The surface this antibody covered on its target, a phage minor capsid protein, was built mostly from β-strands, edged by loops and a short stretch of helix. It was a mixed surface: acidic side chains and a lysine sat among threonines and serines, with valines exposed between them. Minor capsid proteins are low-copy components of the shells of tailed phages. Everything said here about structure and binding was computed; none of it was measured in an assay.

The target's sequence, which may be one domain of the full protein: MFPDARMLTDTVTIQIQTSEDRYQKPVYSDATISVVKFDRQNIVSGTGNSQIIVATGIVFVYPKFAVIDGSITFDDSLLNSKIVIDDHSYTISTFKPLHEAFSADIFCYEIGVI
The starting antibody, as its heavy and light variable domains: VH: QVQLTESGPGLVAPSQSLSITCTVSGFSLTNFPLHWVRQPPGKGLEWLVVITLSGDIEYNSALKSRLSISKDNSKSQVFLKMNSLQTDDTAMYYCARLPQRIYWGQGTTLTVSS VL: DIELTQSPATLSVTPGDSVSLSCRASQSIKRSLHWYQQKSHESPRLLIKYELHLESGIPSRFSGSGSGTDFTLSINSVETEDFGMYFCQQQKGSPVTFGGGTKLEIK

Predicted starting complex, target first:
């Protein structure tokens, strides 16, 4: 079930490395994604006594509602990219696409940040 | 606290060039795009250009041949140049941080008069 | 380019009246519409971001609605400090564009 878009109040900017120049310096692309939700929570990985925190927040991007300014591909290439949320800089640490129940269409992208 | 402050020459003769500077504080130009917008007296707002956090640039296509923008992240400054000024370039010139947590400068007036 | 058309150009009202200002986009911009108030010799003041989200410090008599191409700014019970110019702005597409404005003036 999709959330009410009125609850999607956040804007994020992602700086994605697309290539390197001839001096092996990173070349970046920028994308600003609006009408998203940033939820602060610890996300752990592992079992028992071996759990580690892999993210301290999740950005929820619903393609149905999100407004994208810039060029971005939603896949694992986002990992380790800088993401700016609420005047703070984070690193993308997890990426999880969620599909609709009976199609290949994307319901939501969950972008974990640390 | 976030501040944007424009500085420029005030009065310029026709056919000359405009050089104006936006000095920012309270945030890093490595994290946010910066825009220039102008407003002729008694008229609406006209977008001129953006320089992104990665240094990518997009100009208003109607003015592209006369505009150039650059920035110095270490000085927290963005520089706008406009060539071949005419009297209809008379306007208030604003720098603005858009769209993520929107801030506008106070503006600087340019008058183009012989 | 995405054109924003604001109407009417001028609204003359008495304090206490409720008003609606229109902004129409030339193509769908989803909810990527901002509303600004501008008083003489001042920079634009953000009222509503992304169609319906009231900016911190803005009175609750301001509200936004619409989606897609037709957007409305509503002011319930206009107060004397509300007179001035109102602009809409989109940033779904490049370039950023602004509406031509609606002047709200005292009758």
């Amino acid at each position: 079930m999709f959330p009410d878009a009125r609850m999607l109040t956040d804007t994020v900017t992602i700086q994605i490395q697309t290539s390197e120049d001839r001096y092996q310096k990173p070349v970046y692309s920028d994308a600003t994604i609006s009408v998203v939700k940033f939820d602060r929570q610890n996300i752990v990985s592992g079992t028992g006594n071996s759990q580690i925190i892999v993210a301290t927040g999740i950005v929820f991007v619903y393609p149905k509602f999100a407004v994208i300014d810039g060029s971005i591909t939603f896949d694992d290439s986002l990992l380790n990219s800088k993401i700016v949320i609420d005047d703070h800089s984070y690193t993308i640490s997890t990426f999880k696409p969620l599909h609709e129940a009976f199609s290949a269409d994307i319901f939501c992208y969950e972008i974990g940040v640390i | 606290q976030v501040q944007l402050t424009e500085s420029g020459p005030g009065l310029v003769a026709p056919s000359q060039s405009l050089s104006i500077t936006c000095t920012v504080s309270g945030f890093s130009l490595t994290n946010f795009p910066l825009h220039w917008v102008r407003q002729p007296p008694g008229k609406g707002l006209e977008w001129l250009v953006v320089i992104t956090l990665s240094g990518d640039i997009e100009y208003n296509s109607a003015l592209k041949s006369r505009l150039s923008i650059s920035k110095d992240n270490s000085k927290s400054q963005v520089f706008l140049k406009m060539n071949s000024l005419q009297t209809d370039d008379t306007a208030m010139y604003y720098c603005a941080r858009l769209p993520q947590r929107i801030y506008w400068g106070q503006g600087t007036t340019l008058t183009v008069s012989s | 380019d995405i054109e924003l058309t604001q109407s009417p150009a001028t609204l003359s009202v008495t304090p206490g009246d409720s008003v609606s200002l229109s902004c129409r986009a030339s193509q769908s911009i989803k909810r990527s519409l901002h509303w600004y108030q501008q008083k003489s010799h001042e920079s634009p003041r953000l009222l509503i971001k992304y169609e319906l989200h009231l900016e911190s410090g803005i009175p609750s008599r301001f509200s936004g609605s619409g989606s897609g191409t037709d957007f409305t700014l509503s002011i319930n019970s206009v107060e004397t400090e509300d007179f001035g110019m109102y602009f809409c702005q989109q940033q779904k597409g490049s370039p950023v564009t602004f509406g031509g404005g609606t002047k709200l003036e005292i009758k």

Residues are numbered sequentially along each chain. In the starting model, the heavy chain covered the acidic side of the patch. T52, L53 and S54 in CDR-H2 gathered around target D30, with D56 close by, while R97 and R101 in CDR-H3 formed salt bridges with target D87, and R101 also paired with D86. N31 in CDR-H1 reached target K82, and Q100 sat centrally over target T11, V12 and T13. The light chain took the other side, with K30, S32 and K92 near target V67, Y50 at T11 and S34, and L52 and H53 over R6.

The first variant carried the light-chain mutation S32N. S32, in CDR-L1, made a small contact with target V67. It seems that S32N, placed in the starting design, was strongly unfavorable to predicted binding. The model no longer settled on a confident arrangement, so N32 had no contacts that could be trusted. Asparagine is bulkier than serine, which may have mattered, but the contacts alone do not explain so large a loss.

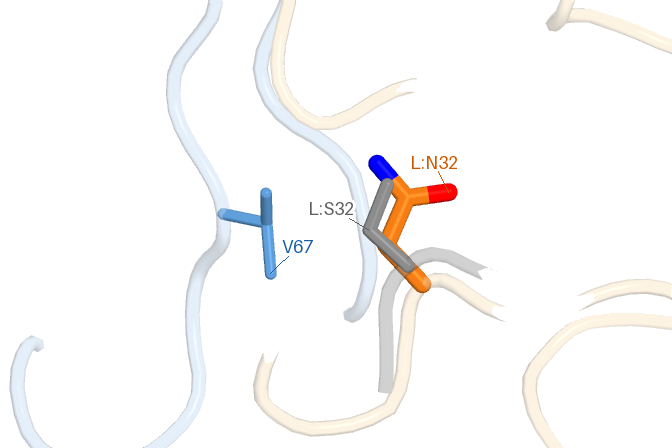
Light-chain S32N near target V67, with the old side chain in gray, the new one in orange and the target residue in blue. Only one of the repeated predictions is pictured each time, with dashes for its possible hydrogen bonds; the text goes by what most predictions agree on, which may be fewer bonds.

The next variant tested light-chain H53F, again in the starting design. H53, in CDR-L2, lay against target R6 and T9. The complex formed with H53F was likely far looser than with the best design so far. No dependable placement emerged for F53. Phenylalanine keeps a ring but gives up histidine's polarity, a possible drawback beside a charged arginine and a threonine.

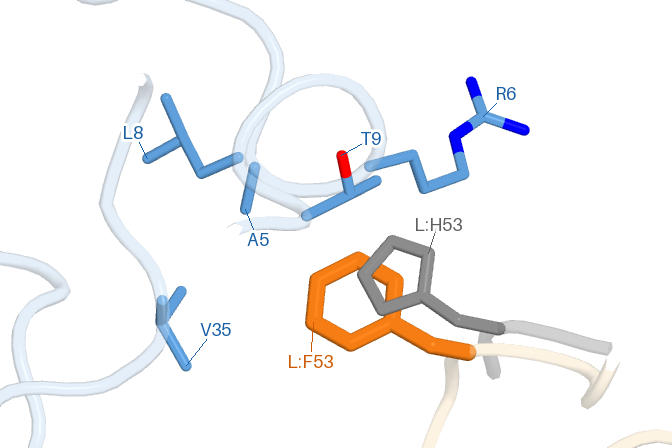
Light-chain H53F with target residues A5, R6, L8, T9 and V35.

Attention then moved to CDR-H3 and the heavy-chain mutation Q100H. The Q100 side chain hydrogen-bonded to the backbone of target T11 and V84 and to T13, and it also lay against T11 and V12. With Q100H, binding was expected to decrease sharply relative to the best design so far, which remained the starting design. The predicted interface lost its definition. Histidine can also form hydrogen bonds, so lost polarity is not an adequate explanation; its different shape may have suited this crowded spot poorly.

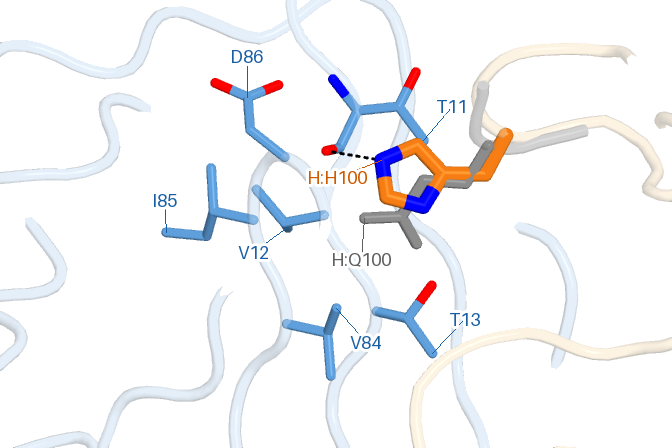
Heavy-chain Q100H with target residues T11, V12, T13, V84, I85 and D86.

In CDR-H1, a variant replaced heavy N31 with leucine. N31 hydrogen-bonded to target K82 and rested against V84. It seems that N31L was strongly unfavorable to predicted binding in the best design so far. The model gave no reliable position for L31. Leucine's side chain cannot form a hydrogen bond, so the partner for K82 was probably lost, even with a valine nearby.

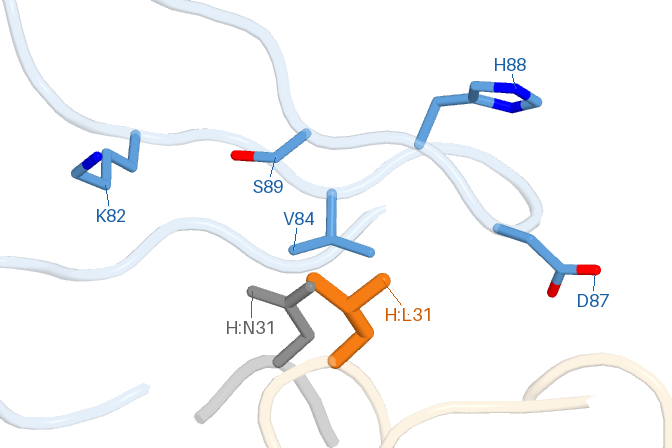
Heavy-chain N31L with target residues K82, V84, D87, H88 and S89.

Another variant combined heavy Q100H with light G93H. Q100 had the central contacts already described, while G93, in CDR-L3, had no steady contact with the target. The complex bearing both mutations was likely much looser than the best design so far, still the starting design. Neither new histidine could be placed with confidence. Q100H had fared just as badly alone, so this pair says little about G93H.

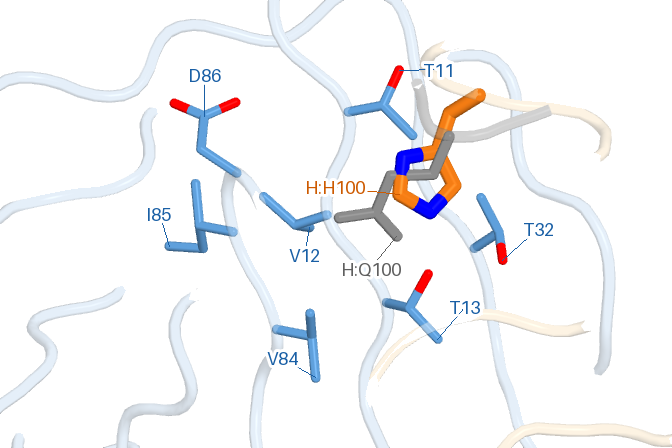
Heavy-chain Q100H, from the variant that also carried light-chain G93H, with target residues T11, V12, T13, T32, V84, I85 and D86.

The heavy-chain mutation F32L followed. F32, in CDR-H1, lay against target D87. Once F32L was considered, binding was expected to fall far below that of the best design so far. The modelled complex became uncertain, leaving no contacts to compare. Leucine is hydrophobic too, but it is smaller and lacks the aromatic ring, so the lost ring surface may have been what counted.

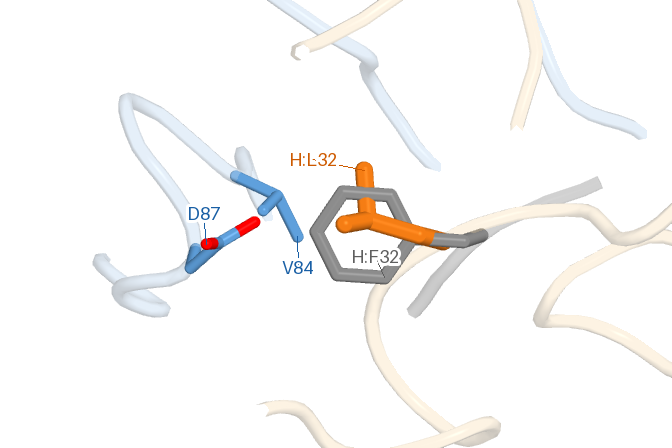
Heavy-chain F32L with target residues V84 and D87.

The light chain's position 32 came up again as S32G, which removed the side chain that had met target V67. It seems that S32G was strongly unfavorable to predicted binding in the best design so far. Here too, the model lost its confident arrangement. Glycine is smaller than serine and asparagine is larger, yet both failed, so size in one direction cannot account for the pattern.

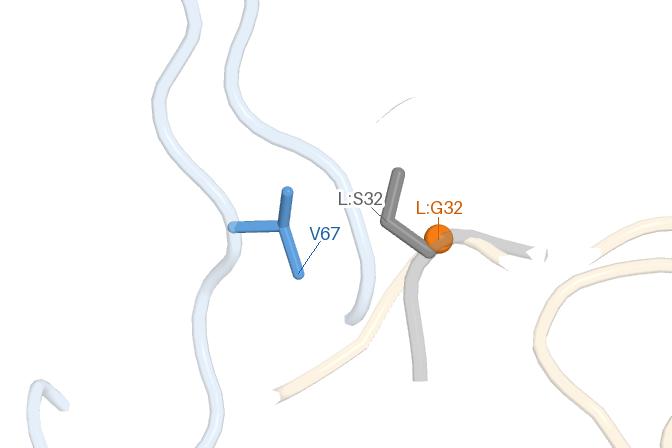
Light-chain S32G near target V67.

A double variant then joined heavy N31L and heavy Q100H, replacing both the residue that bonded to K82 and the one centered on T11, V12 and T13. The complex carrying this pair was likely far looser than the best design so far, which was still the starting design. Neither L31 nor H100 had a trustworthy placement. Each mutation had already done as poorly alone, and the two together gave no sign of compensating for one another.

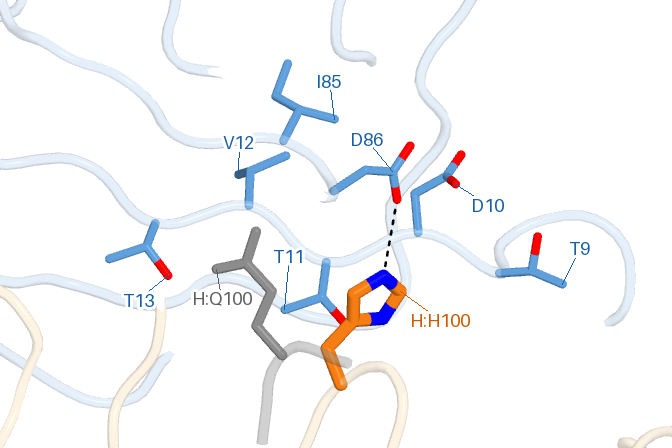
Heavy-chain Q100H, from the variant that also carried heavy-chain N31L, with target residues T9, D10, T11, V12, T13, I85 and D86.

Position 100 of the heavy chain was next changed to proline. Q100P replaced the same glutamine, with its hydrogen bonds to T13 and to the backbone of T11 and V84. With Q100P, binding was expected to decrease sharply relative to the best design so far. The model did not commit to an interface. Proline has no polar side-chain group, so those hydrogen bonds could not have been kept.

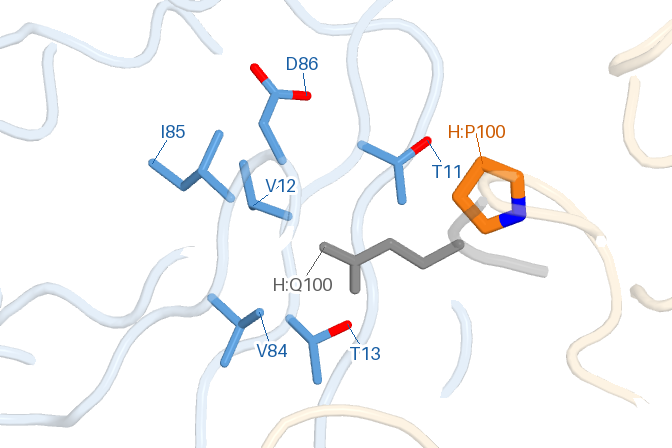
Heavy-chain Q100P with target residues T11, V12, T13, V84, I85 and D86.

The light-chain mutation S32Q put a longer amide side chain where S32 had touched V67. It seems that S32Q, too, was strongly unfavorable to predicted binding in the best design so far. Q32 could not be placed confidently. Serine had now been compared with a residue lacking a side chain and with two larger amides; a small hydroxyl may simply fit best, though its modest contact does not show why the effect was so large.

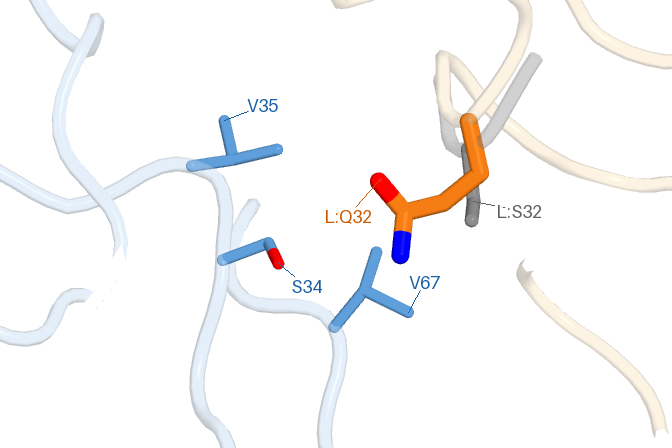
Light-chain S32Q with target residues S34, V35 and V67.

The next variant paired heavy D56S with light L52I. D56, in CDR-H2, placed a negative charge close to target D30, which is also negative. L52, in CDR-L2, lay against R6. The complex with both mutations was likely no different from the best design so far, and the starting design was kept. S56 made only slight contact with Y28 and D30, I52 stayed against R6, and Q100 lost its hydrogen bond to the T11 backbone. Removing the like charge may have helped, with that loss offsetting it, but the pair cannot be separated.

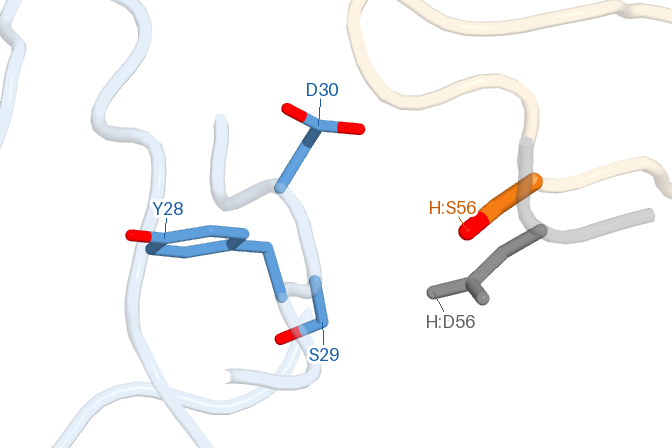
Heavy-chain D56S, from the variant that also carried light-chain L52I, with target residues Y28, S29 and D30.

Light L52 was then changed to methionine on its own, L52M, again starting from a leucine in contact with target R6. Once L52M was considered, binding was expected to increase relative to the best design so far. This variant became the new best, and M52 was carried forward. M52 still lay against R6, so the listed contact did not change. Methionine's longer, more flexible side chain may have suited the long arginine better.

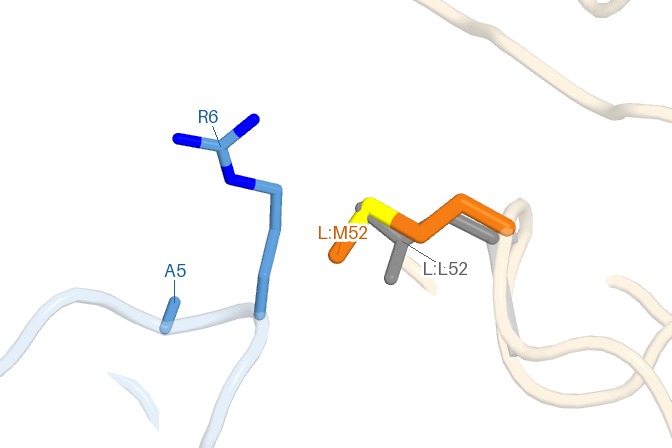
Light-chain L52M with target residues A5 and R6.

Working from the design with M52, another variant introduced light K92M. In that design K92, in CDR-L3, made only marginal contact with target V67. It seems that K92M was favorable to predicted binding in the best design so far, and it was carried forward alongside M52. M92 made a firmer contact with V67, and heavy T52 also gained contact with D30. An uncharged, hydrophobic side chain probably suited a valine better than a charged lysine did.

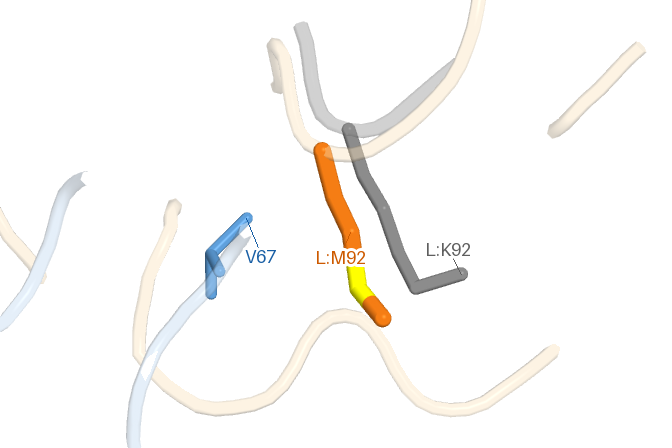
Light-chain K92M near target V67.

The next variant combined heavy N31R and heavy L53F. N31 hydrogen-bonded to K82 and touched V84, while L53, in CDR-H2, lay against T13 and D30. The complex bearing both was likely far looser than the best design so far, which kept N31 and L53. Neither new side chain had a reliable position. Arginine would have brought a positive charge towards the positively charged K82, a plausible problem, but the share owed to L53F is unknown.

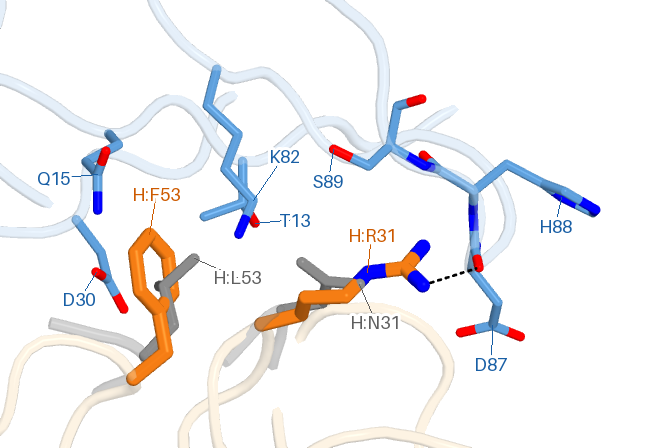
Heavy-chain N31R and L53F with target residues T13, Q15, D30, K82, D87, H88 and S89.

Two further heavy-chain mutations were then made together, P33S and D56N. P33, in CDR-H1, had no steady target contact, and D56 still sat near D30 with the same charge. With this pair, binding was expected to increase relative to the best design so far, and both mutations were carried forward. The N56 side chain hydrogen-bonded to D30 and to the backbone of Y28, while S33 remained without a steady contact. S54 lost its contact with Y28 and its backbone hydrogen bond to D30. Replacing a repelling charge with a neutral amide is the likelier source of the gain, but P33S was never tested apart from it.

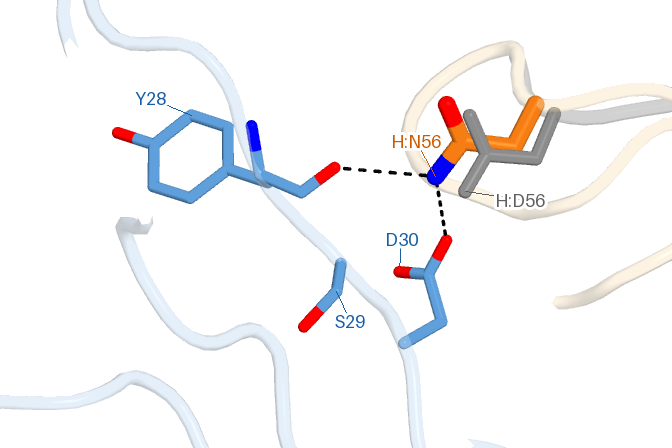
Heavy-chain D56N, from the variant that also carried heavy-chain P33S, with target residues Y28, S29 and D30.

Heavy Q100H and light H53F were next brought together in this improved design. There, Q100 touched T11 and V12 and hydrogen-bonded to T13 and the V84 backbone, while H53 bonded to the R6 backbone and touched T9. It seems that the pair was unfavorable to predicted binding in the best design so far, which was left unchanged. This time the contacts could be read. H100 bonded to T13 and the T11 backbone and touched T11 and V84, and F53 spread over R6, L8, T9 and V35. M52 also gained contact with A5, but K30 and M92 both lost theirs with V67. The new contacts apparently did not make up for those lost, and the two mutations cannot be judged separately here.

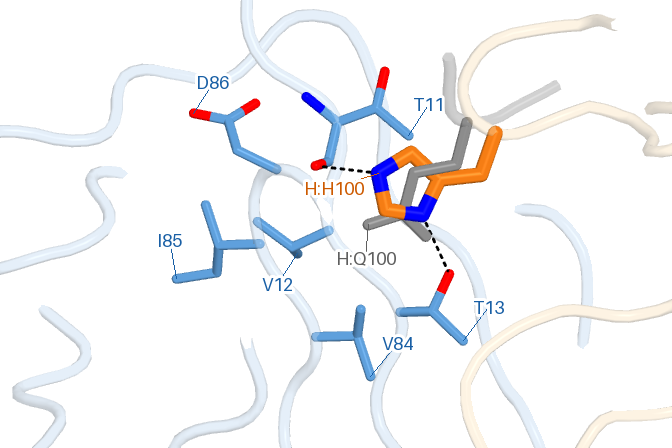
Heavy-chain Q100H, from the variant that also carried light-chain H53F, with target residues T11, V12, T13, V84, I85 and D86.

The best design overall was therefore the one carrying light L52M and K92M with heavy P33S and D56N, and it was predicted to bind far better than the starting antibody: VH: QVQLTESGPGLVAPSQSLSITCTVSGFSLTNFSLHWVRQPPGKGLEWLVVITLSGNIEYNSALKSRLSISKDNSKSQVFLKMNSLQTDDTAMYYCARLPQRIYWGQGTTLTVSS VL: DIELTQSPATLSVTPGDSVSLSCRASQSIKRSLHWYQQKSHESPRLLIKYEMHLESGIPSRFSGSGSGTDFTLSINSVETEDFGMYFCQQQMGSPVTFGGGTKLEIK

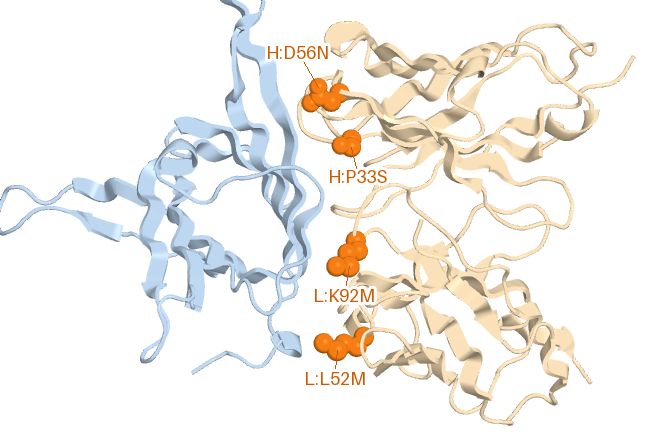
The whole complex, with the target in pale blue, the antibody in pale orange and the side chains that differ from the starting design as orange spheres.

For the next binder to this surface, the predictions favored keeping the heavy chain polar where it met polar groups. At heavy 31, asparagine suited K82 and V84; leucine failed alone, and arginine failed alongside L53F. At heavy 100, glutamine was the best choice seen over T11, V12, T13 and V84, as proline failed and histidine lost ground in every variant that carried it. Heavy 32 favored phenylalanine over leucine near D87. The arginines at heavy 97 and 101 were never varied, but their salt bridges with the target's acidic residues are good reason to keep them.

Close to D30, the predictions favored a neutral side chain that can hydrogen bond over another acid. Asparagine at heavy 56 had the best support, with the reservation that it arrived together with P33S. On the light chain, methionine was favored at 52 against R6 and at 92 against V67, both in single-mutation variants. Serine at 32 was best left alone, since glycine, asparagine and glutamine all failed there. Histidine at 53 also looked worth keeping: phenylalanine failed alone and did not rescue the later pair. The main things to avoid were a negative charge facing D30, a positive charge facing K82, and changes to the tightly constrained heavy 100 and light 32.